A glutamate on one of the target's strands is the standout residue of this site, an acidic side chain with valine and threonine for company. The target is an invasion associated locus B family protein from Hyphomicrobiales, possibly just one domain of it, and the binder is a 70-residue helical minibinder. Every structure here is a model, and every gain, loss or tie is computed rather than measured.

Target sequence: MKQTVKLKTAILSLALVAGLAGPASAQDAPALPGGASSLTETYGDWRVACQLVEEAKHCVMSQQQLRQDGQRVVTIELQTGPDAALVGTLVLPFGLQLDAGATLQVDEQPAMAPLSFHTCLPAGCIIRVRFDSETVTGLRAGTKLQAATRTADTGTEFSIAISLSGFTAALDRLTALSA

Starting binder: MSELEKFFEENGASKFRQELMRQFAEEFGEEKALELLRLFSAAGLFDDEDNSMKSFFLAMHLIREFLESQ

Predicted complex (target, then binder):
Amino acid sequence: MKQTVKLKTAILSLALVAGLAGPASAQDAPALPGGASSLTETYGDWRVACQLVEEAKHCVMSQQQLRQDGQRVVTIELQTGPDAALVGTLVLPFGLQLDAGATLQVDEQPAMAPLSFHTCLPAGCIIRVRFDSETVTGLRAGTKLQAATRTADTGTEFSIAISLSGFTAALDRLTALSA
Amino acid sequence: MSELEKFFEENGASKFRQELMRQFAEEFGEEKALELLRLFSAAGLFDDEDNSMKSFFLAMHLIREFLESQ
Repeated sequence: MKQTVKLKTAILSLALVAGLAGPASAQDAPALPGGASSLTETYGDWRVACQLVEEAKHCVMSQQQLRQDGQRVVTIELQTGPDAALVGTLVLPFGLQLDAGATLQVDEQPAMAPLSFHTCLPAGCIIRVRFDSETVTGLRAGTKLQAATRTADTGTEFSIAISLSGFTAALDRLTALSA
Repeated sequence: MSELEKFFEENGASKFRQELMRQFAEEFGEEKALELLRLFSAAGLFDDEDNSMKSFFLAMHLIREFLESQ
């Protein structure tokens, strides 16, 4: 009863923020709207979530894609970093050729340098990502972020498109909440 | 001292990481929290290099979402 996952499901995010306008006042840091301890908002295919830790806001924007059987095929989580960069985690399923790494590409732009897998956790295998400000500009203008690697068993291409629908709105909100 | 607190002392966890793990333990239990701490330690997520605090927060958020979706 006092361990109240129910407060999380109070869906405070739906009533308070609506996900509208541009950046909020910097004077709202470090508290969340309405004095809430957490917040969740949806912008297109992206979700923005915040949590208070040691009286400070910590926010993330994320996307998760599932197959029709409910199996998770990709998760990406991003936070603001210094110099208008984004830092984050790309999570891919088990069963991939880890020593092959993965490549990322925004639409028809040049593919980014190959990335190495860092480790695997219960949720999947993790690649650390960093998008510098120039890359973030490309993401704001783009339609999809393609992630490509290979399966471990046959070495066939494993490729998935991460939608950038709502990316700019989510990032604007993330930036305002993180200020 | 609990096993969670002993782990923090032995591994030099920052106050930020300790608070995150205590919040997780309140929601999902100390045994689950300790299991994840051992995995995170083996994965080098207690490193204080650039962006290591953000990597730890992202990993915790990922696992919370995973557990809530089961």

That glutamate is target E77, and binder H61 hydrogen-bonds to it. The binder's fourth helix lies across the surrounding strands, its second helix meets target Q51 and V53, and its third reaches target L121. All substitutions are in the binder, and each variant is built on and compared with the best design so far, which I call the reference.

Start with E65M, where the fourth-helix glutamate only grazes target R72. Here's my read: probably a gain in predicted affinity, and it becomes the reference. M65 rests against target S62, T75 and E77, and binder E68 picks up a salt bridge to target R47, though binder L58 and L62 give up some packing. Likely a flexible, neutral side chain fits beside the acidic E77 better than another carboxylate does.

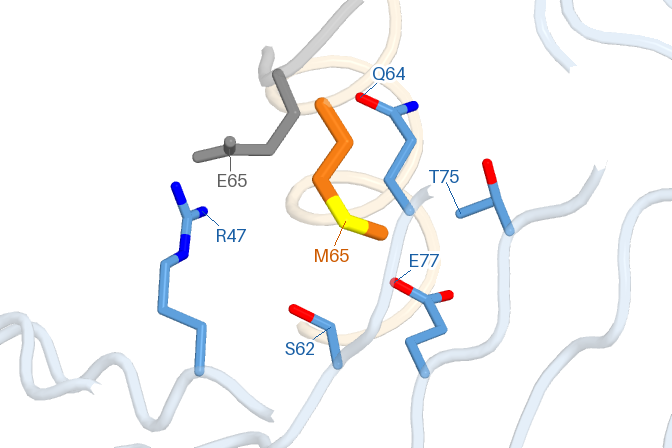
E65M near target S62, T75 and E77, with the old side chain gray, the new one orange and target residues blue. Only one of the repeated predictions is pictured each time, with dashes for its possible hydrogen bonds; a bond that most other predictions lack is treated as absent in the text.

Next come E49V and E68F. Loop residue E49 has no regular partner, while E68 holds the bridge to target R47. Predicted effect on affinity: severely detrimental. No reliable binding pose emerges. Phenylalanine can't form that salt bridge, which is a plausible cause, but E49V may contribute too.

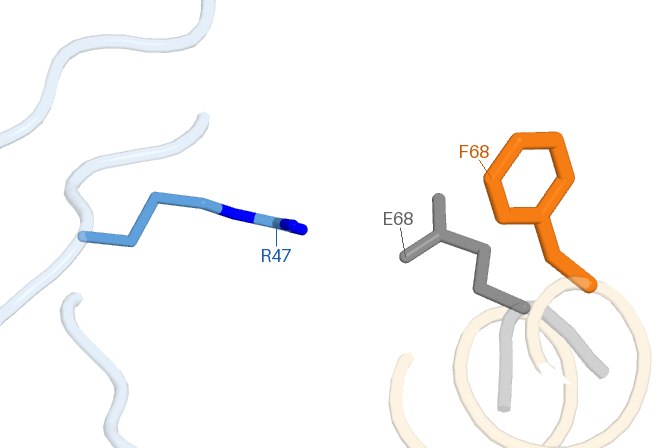
E68F with target R47.

E19H and G44Y alter a second-helix glutamate lying against target V53 and E54, and a loop glycine whose backbone hydrogen-bonds to target R128. Here's what the pair does in the model: it lowers affinity sharply. The binder has no convincing placement. Tyrosine may not suit a loop shape that glycine allows, though I can't separate that from the histidine.

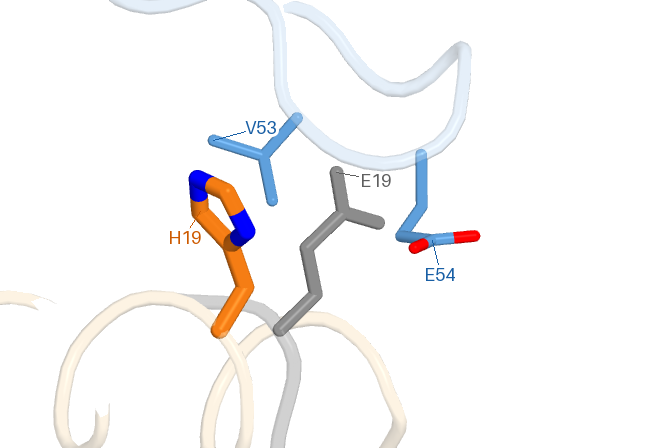
E19H with target V53 and E54.

H61N and M65F go in together. H61 touches target V60 and bonds to E77, and M65 covers target S62, T75 and E77. My read is a large loss in predicted affinity. With no trustworthy pose to inspect, I can only guess that a rigid ring crowds position 65, that the smaller asparagine covers less surface, or both.

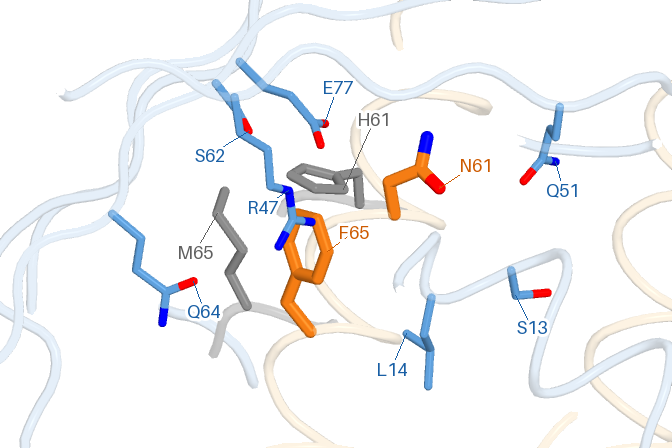
M65F and H61N with target residues including R47, Q51, S62, Q64 and E77.

F40S and Q70H replace a third-helix ring resting on target L121 and the terminal glutamine, which brushes target R72. Expected effect on affinity: strongly detrimental. The modelled complex becomes too uncertain to read. Serine removes hydrophobic bulk that may also support the binder's fold, but neither substitution is isolated.

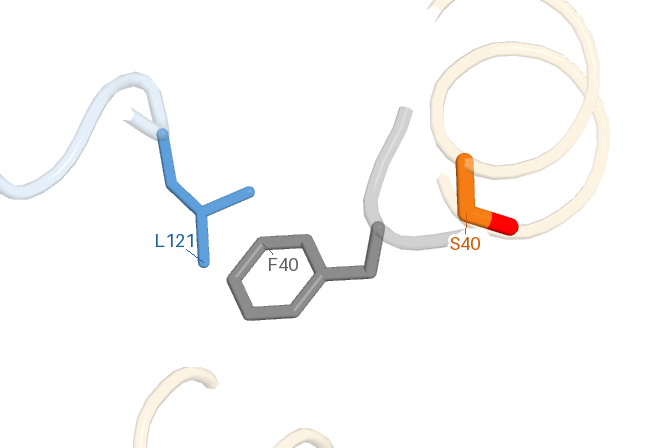
F40S with target L121.

Now L20R with E68D: L20 sits against target V53, and E68 pairs with target R47. This pair lowers predicted affinity drastically. Again there is no dependable pose. Arginine brings charge to a hydrophobic contact, and aspartate keeps its charge but shortens the reach toward R47, so either could be responsible.

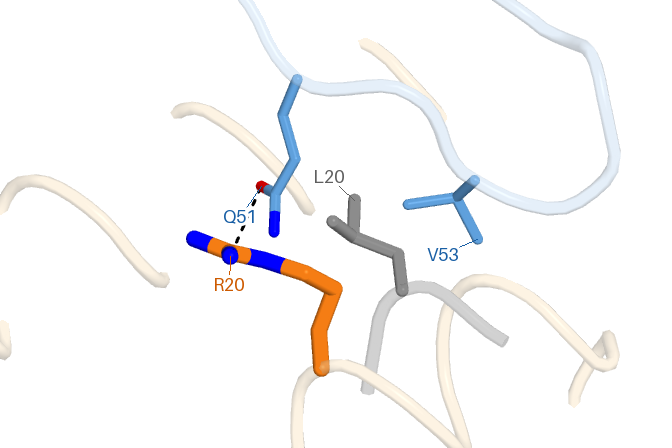
L20R with target Q51 and V53.

L62R and R64Q both fall in the fourth helix. L62 lies against target V91 and E77, with a backbone hydrogen bond to the latter, while R64 only skims target Q51. Here's my read: probably a big drop in computed affinity. The binder finds no clear position. I suspect the charge forced into the leucine's largely hydrophobic seat, without being able to clear R64Q.

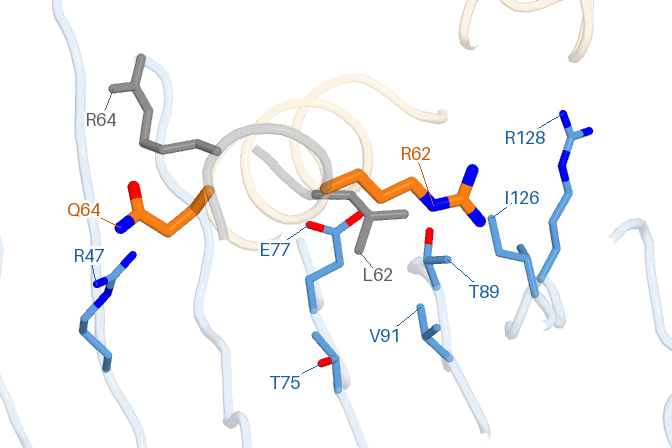
L62R and R64Q laid onto the reference pose, with target residues including T75, E77, V91 and I126.

Then there's H61N with E68Q, changing the histidine at target V60 and E77 and the partner of target R47. Modelled effect on affinity: detrimental. N61 still bonds to E77 but leaves V60, Q68 has no lasting contact, and binder F40, A43 and G44 lose their holds. Both substitutions shed an interaction, so they may share the cost. Since a pose survives with N61 here, M65F probably contributed to the earlier collapse.

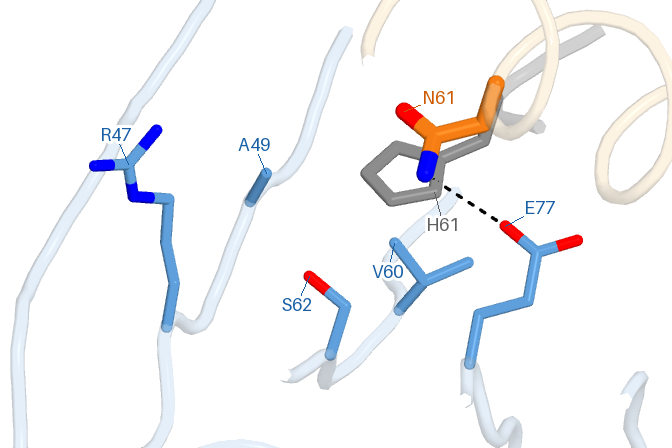
H61N with target residues including V60, S62 and E77.

E49Y and F66M swap the unengaged loop glutamate and a ring that touches target R72, P122 and A123. Together they lower predicted affinity. Y49 only flirts with target G88, T89 and R128, while M66 keeps P122 and A123 but drops R72. A flat ring may cover that arginine better, although the tyrosine could also matter.

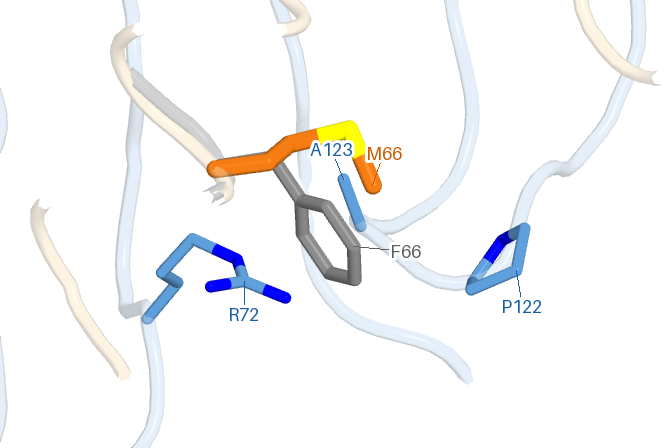
F66M with target R72, P122 and A123.

S55N and Q70T involve two marginal contacts, S55 with target Q79 and Q70 with target R72. My read is a probable loss in modelled affinity. N55 has no consistent partner, T70 remains marginal, and binder S69 stops packing against R72. Such small shifts don't really explain the result.

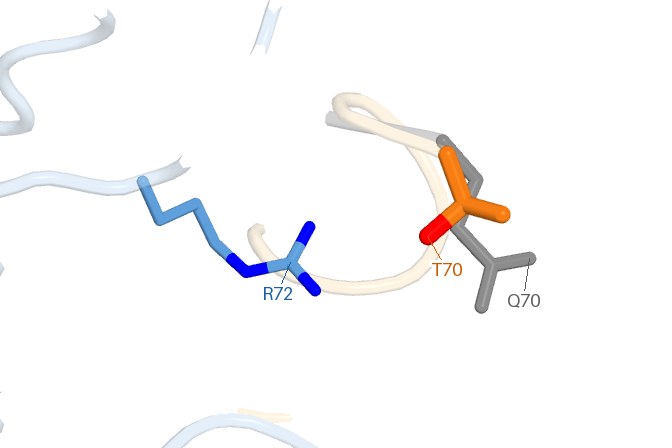
Q70T with target R72.

Take Q23N and S69E. Q23 hydrogen-bonds to target Q51 and the backbone of L52, while S69 touches and hydrogen-bonds to target R72. Predicted effect on affinity: detrimental. N23, a carbon shorter, hardly reaches Q51, and E69 leans on R72 without a hydrogen bond or salt bridge. The missing bonds are the likely cost, and opposite charges evidently don't guarantee a pair.

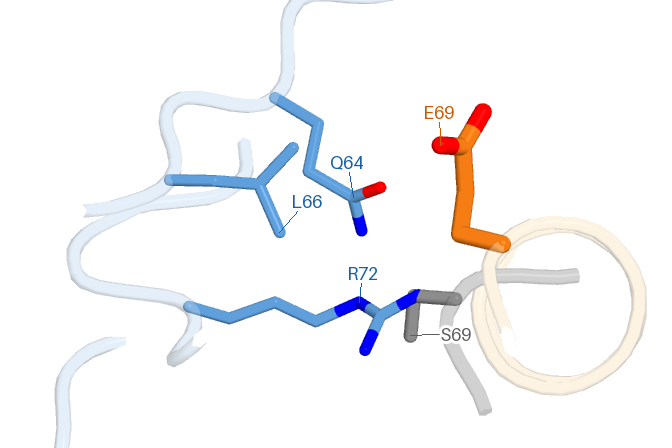
S69E with target Q64, L66 and R72.

In A43S with Q70D, the alanine touches target L121 and bonds through its backbone to target H118, and Q70 is at the fringe of target R72. The pair leaves predicted affinity about unchanged, so the reference stays. S43 disengages and binder F40 and G44 lose contacts, while binder L62 regains target T75 and A123. D70 stays peripheral. The gains may simply offset the losses.

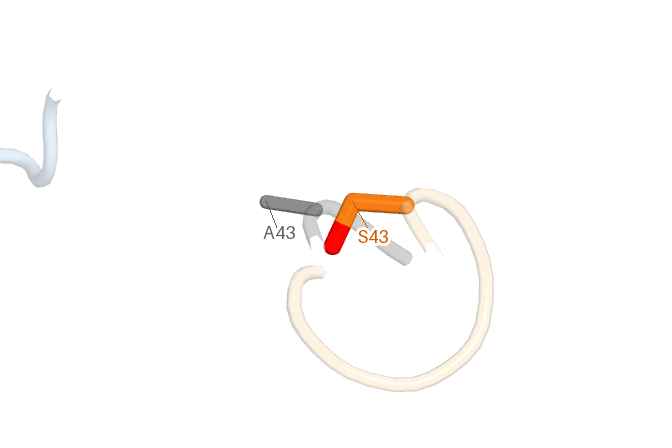
A43S, with the old binder laid onto the new pose and no target residue close enough to draw.

R17Q and M53K change second- and fourth-helix residues that have no steady contact with the target. Here's my read: probably higher affinity in the model, and both carry forward into the reference. K53 forms a salt bridge with target E54, while Q17 stays out of contact. Binder F16 and L62 gain packing as F40, A43 and G44 let go. The new charge pair is the natural explanation, though R17Q may help indirectly.

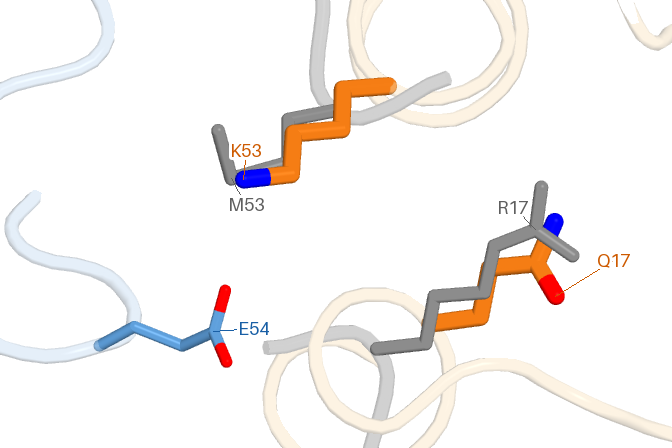
M53K and R17Q with target E54.

L58I and F66Y are conservative swaps, at a leucine against target E77, Q79 and G88 and the ring against target R72, P122 and A123. Expected effect on affinity: detrimental. Both keep those neighbours, I58 adds target T89, and Y66 makes a backbone hydrogen bond to R72. The contacts don't account for the loss; perhaps beta-branched isoleucine suits the helix less well.

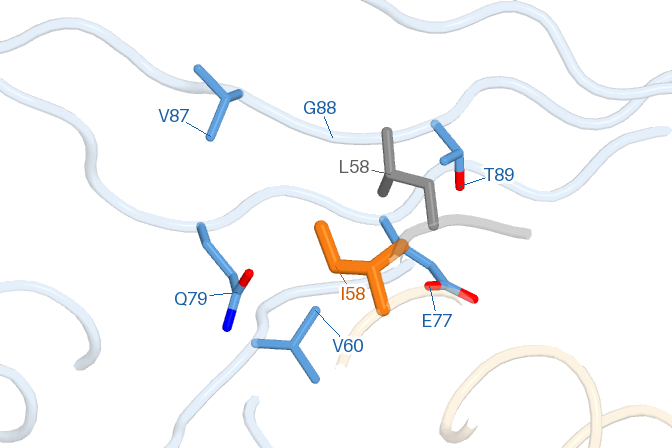
L58I with target residues including E77, Q79, G88 and T89.

With L36I and F46M, neither the third-helix leucine nor the loop phenylalanine has a regular target partner. The pair raises predicted affinity and joins the reference. Neither new residue engages the target either, but binder L45 now rests on target L121, while M65 loses target E77. My guess is that repacking within the binder repositions the loop.

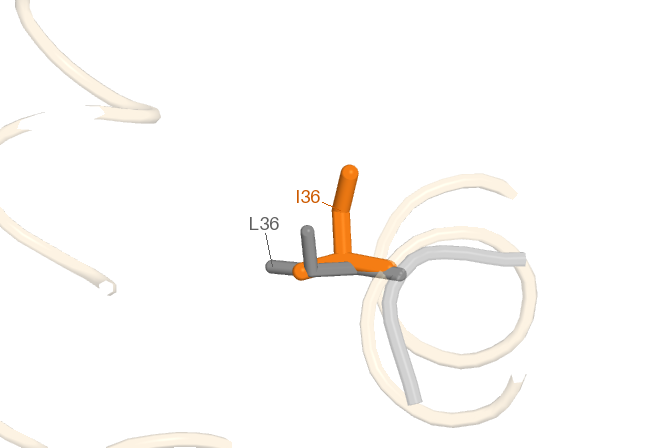
L36I, with no target residue close enough to draw.

Consider E19D and K54R. E19 touches target V53 and E54 and bonds to the E54 backbone, despite their like charges. Binder K54 lies along target Q79 and bonds to the backbone of T80. I read no real difference in predicted affinity, so the reference holds. D19 largely withdraws, while R54 keeps the T80 bond, hydrogen-bonds to Q79 and touches target V87. The changes may cancel, or both may be minor.

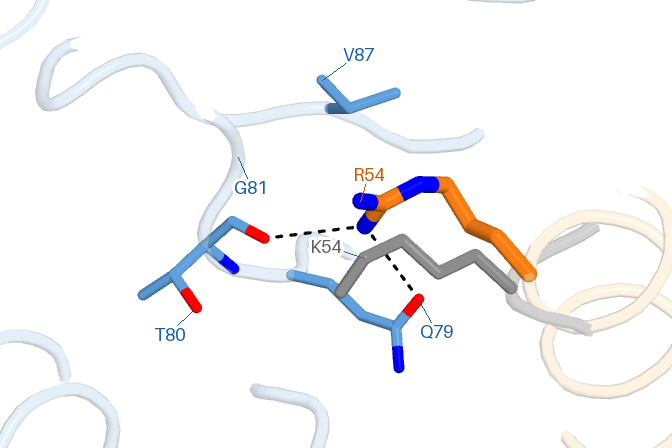
K54R with target Q79, T80, G81 and V87.

L20N and M65I replace the leucine on target V53 and the methionine on target S62 and T75. Effect on affinity: little or none expected, and neither is kept. N20 just grazes target Q51 and V53, and I65 shifts to target Q64. Position 20 apparently tolerates a small neutral residue, and position 65 another aliphatic one, at least in combination.

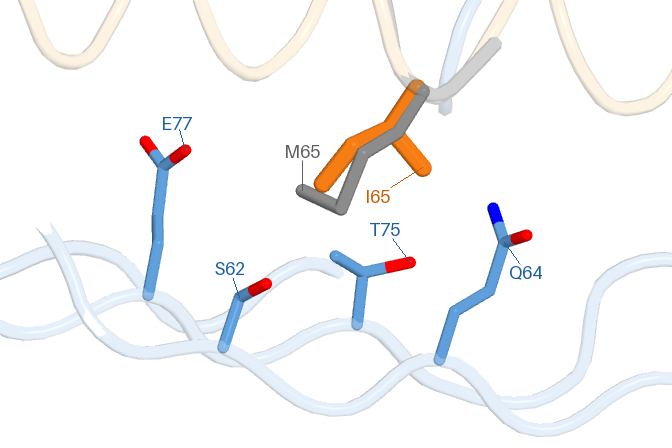
M65I with target S62, Q64, T75 and E77.

The best design overall carries E65M, R17Q, M53K, L36I and F46M. It is predicted to bind far better than the start, with a confidently modelled interface.

Final binder: MSELEKFFEENGASKFQQELMRQFAEEFGEEKALEILRLFSAAGLMDDEDNSKKSFFLAMHLIRMFLESQ

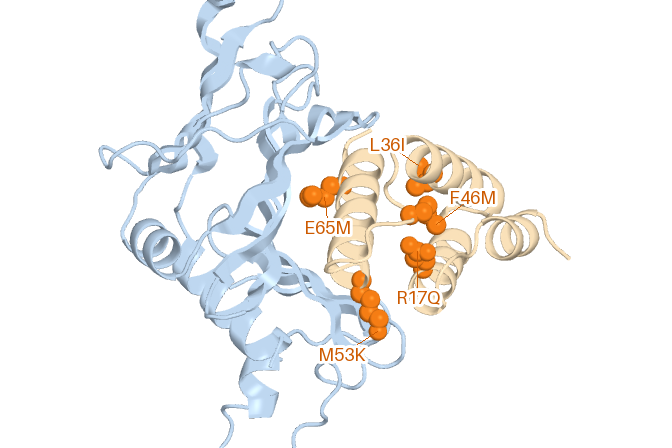
The final complex, target pale blue and binder pale orange, with side chains that differ from the start as orange spheres.

So what does this target want? The predictions favor a fourth helix that lays hydrophobic side chains across the strands around target E77: F57, L58, L62 and a neutral aliphatic residue at 65, with H61 bonding to E77 and F66 covering target R72, P122 and A123. Only E65M is tested alone, so the other preferences are inferred from pairs and contacts.

Around that core, the models favor polar residues of the right length. Binder E68 pairs with target R47, and every variant replacing it does worse. K53 meets target E54, Q23 reaches target Q51 and L52, S69 bonds to target R72, and lysine or arginine at 54 holds the backbone of target T80. Binder F16 covers target V53 and H58, while L39 and L45 cover target L121.

The predictions argue against glutamate or a bulky ring at 65, arginine at 20 or 62, shorter side chains at 23 or 68, and serine at 40 or tyrosine at 44. They also suggest keeping an eye on residues outside the interface, since changes there can shift how the binder sits.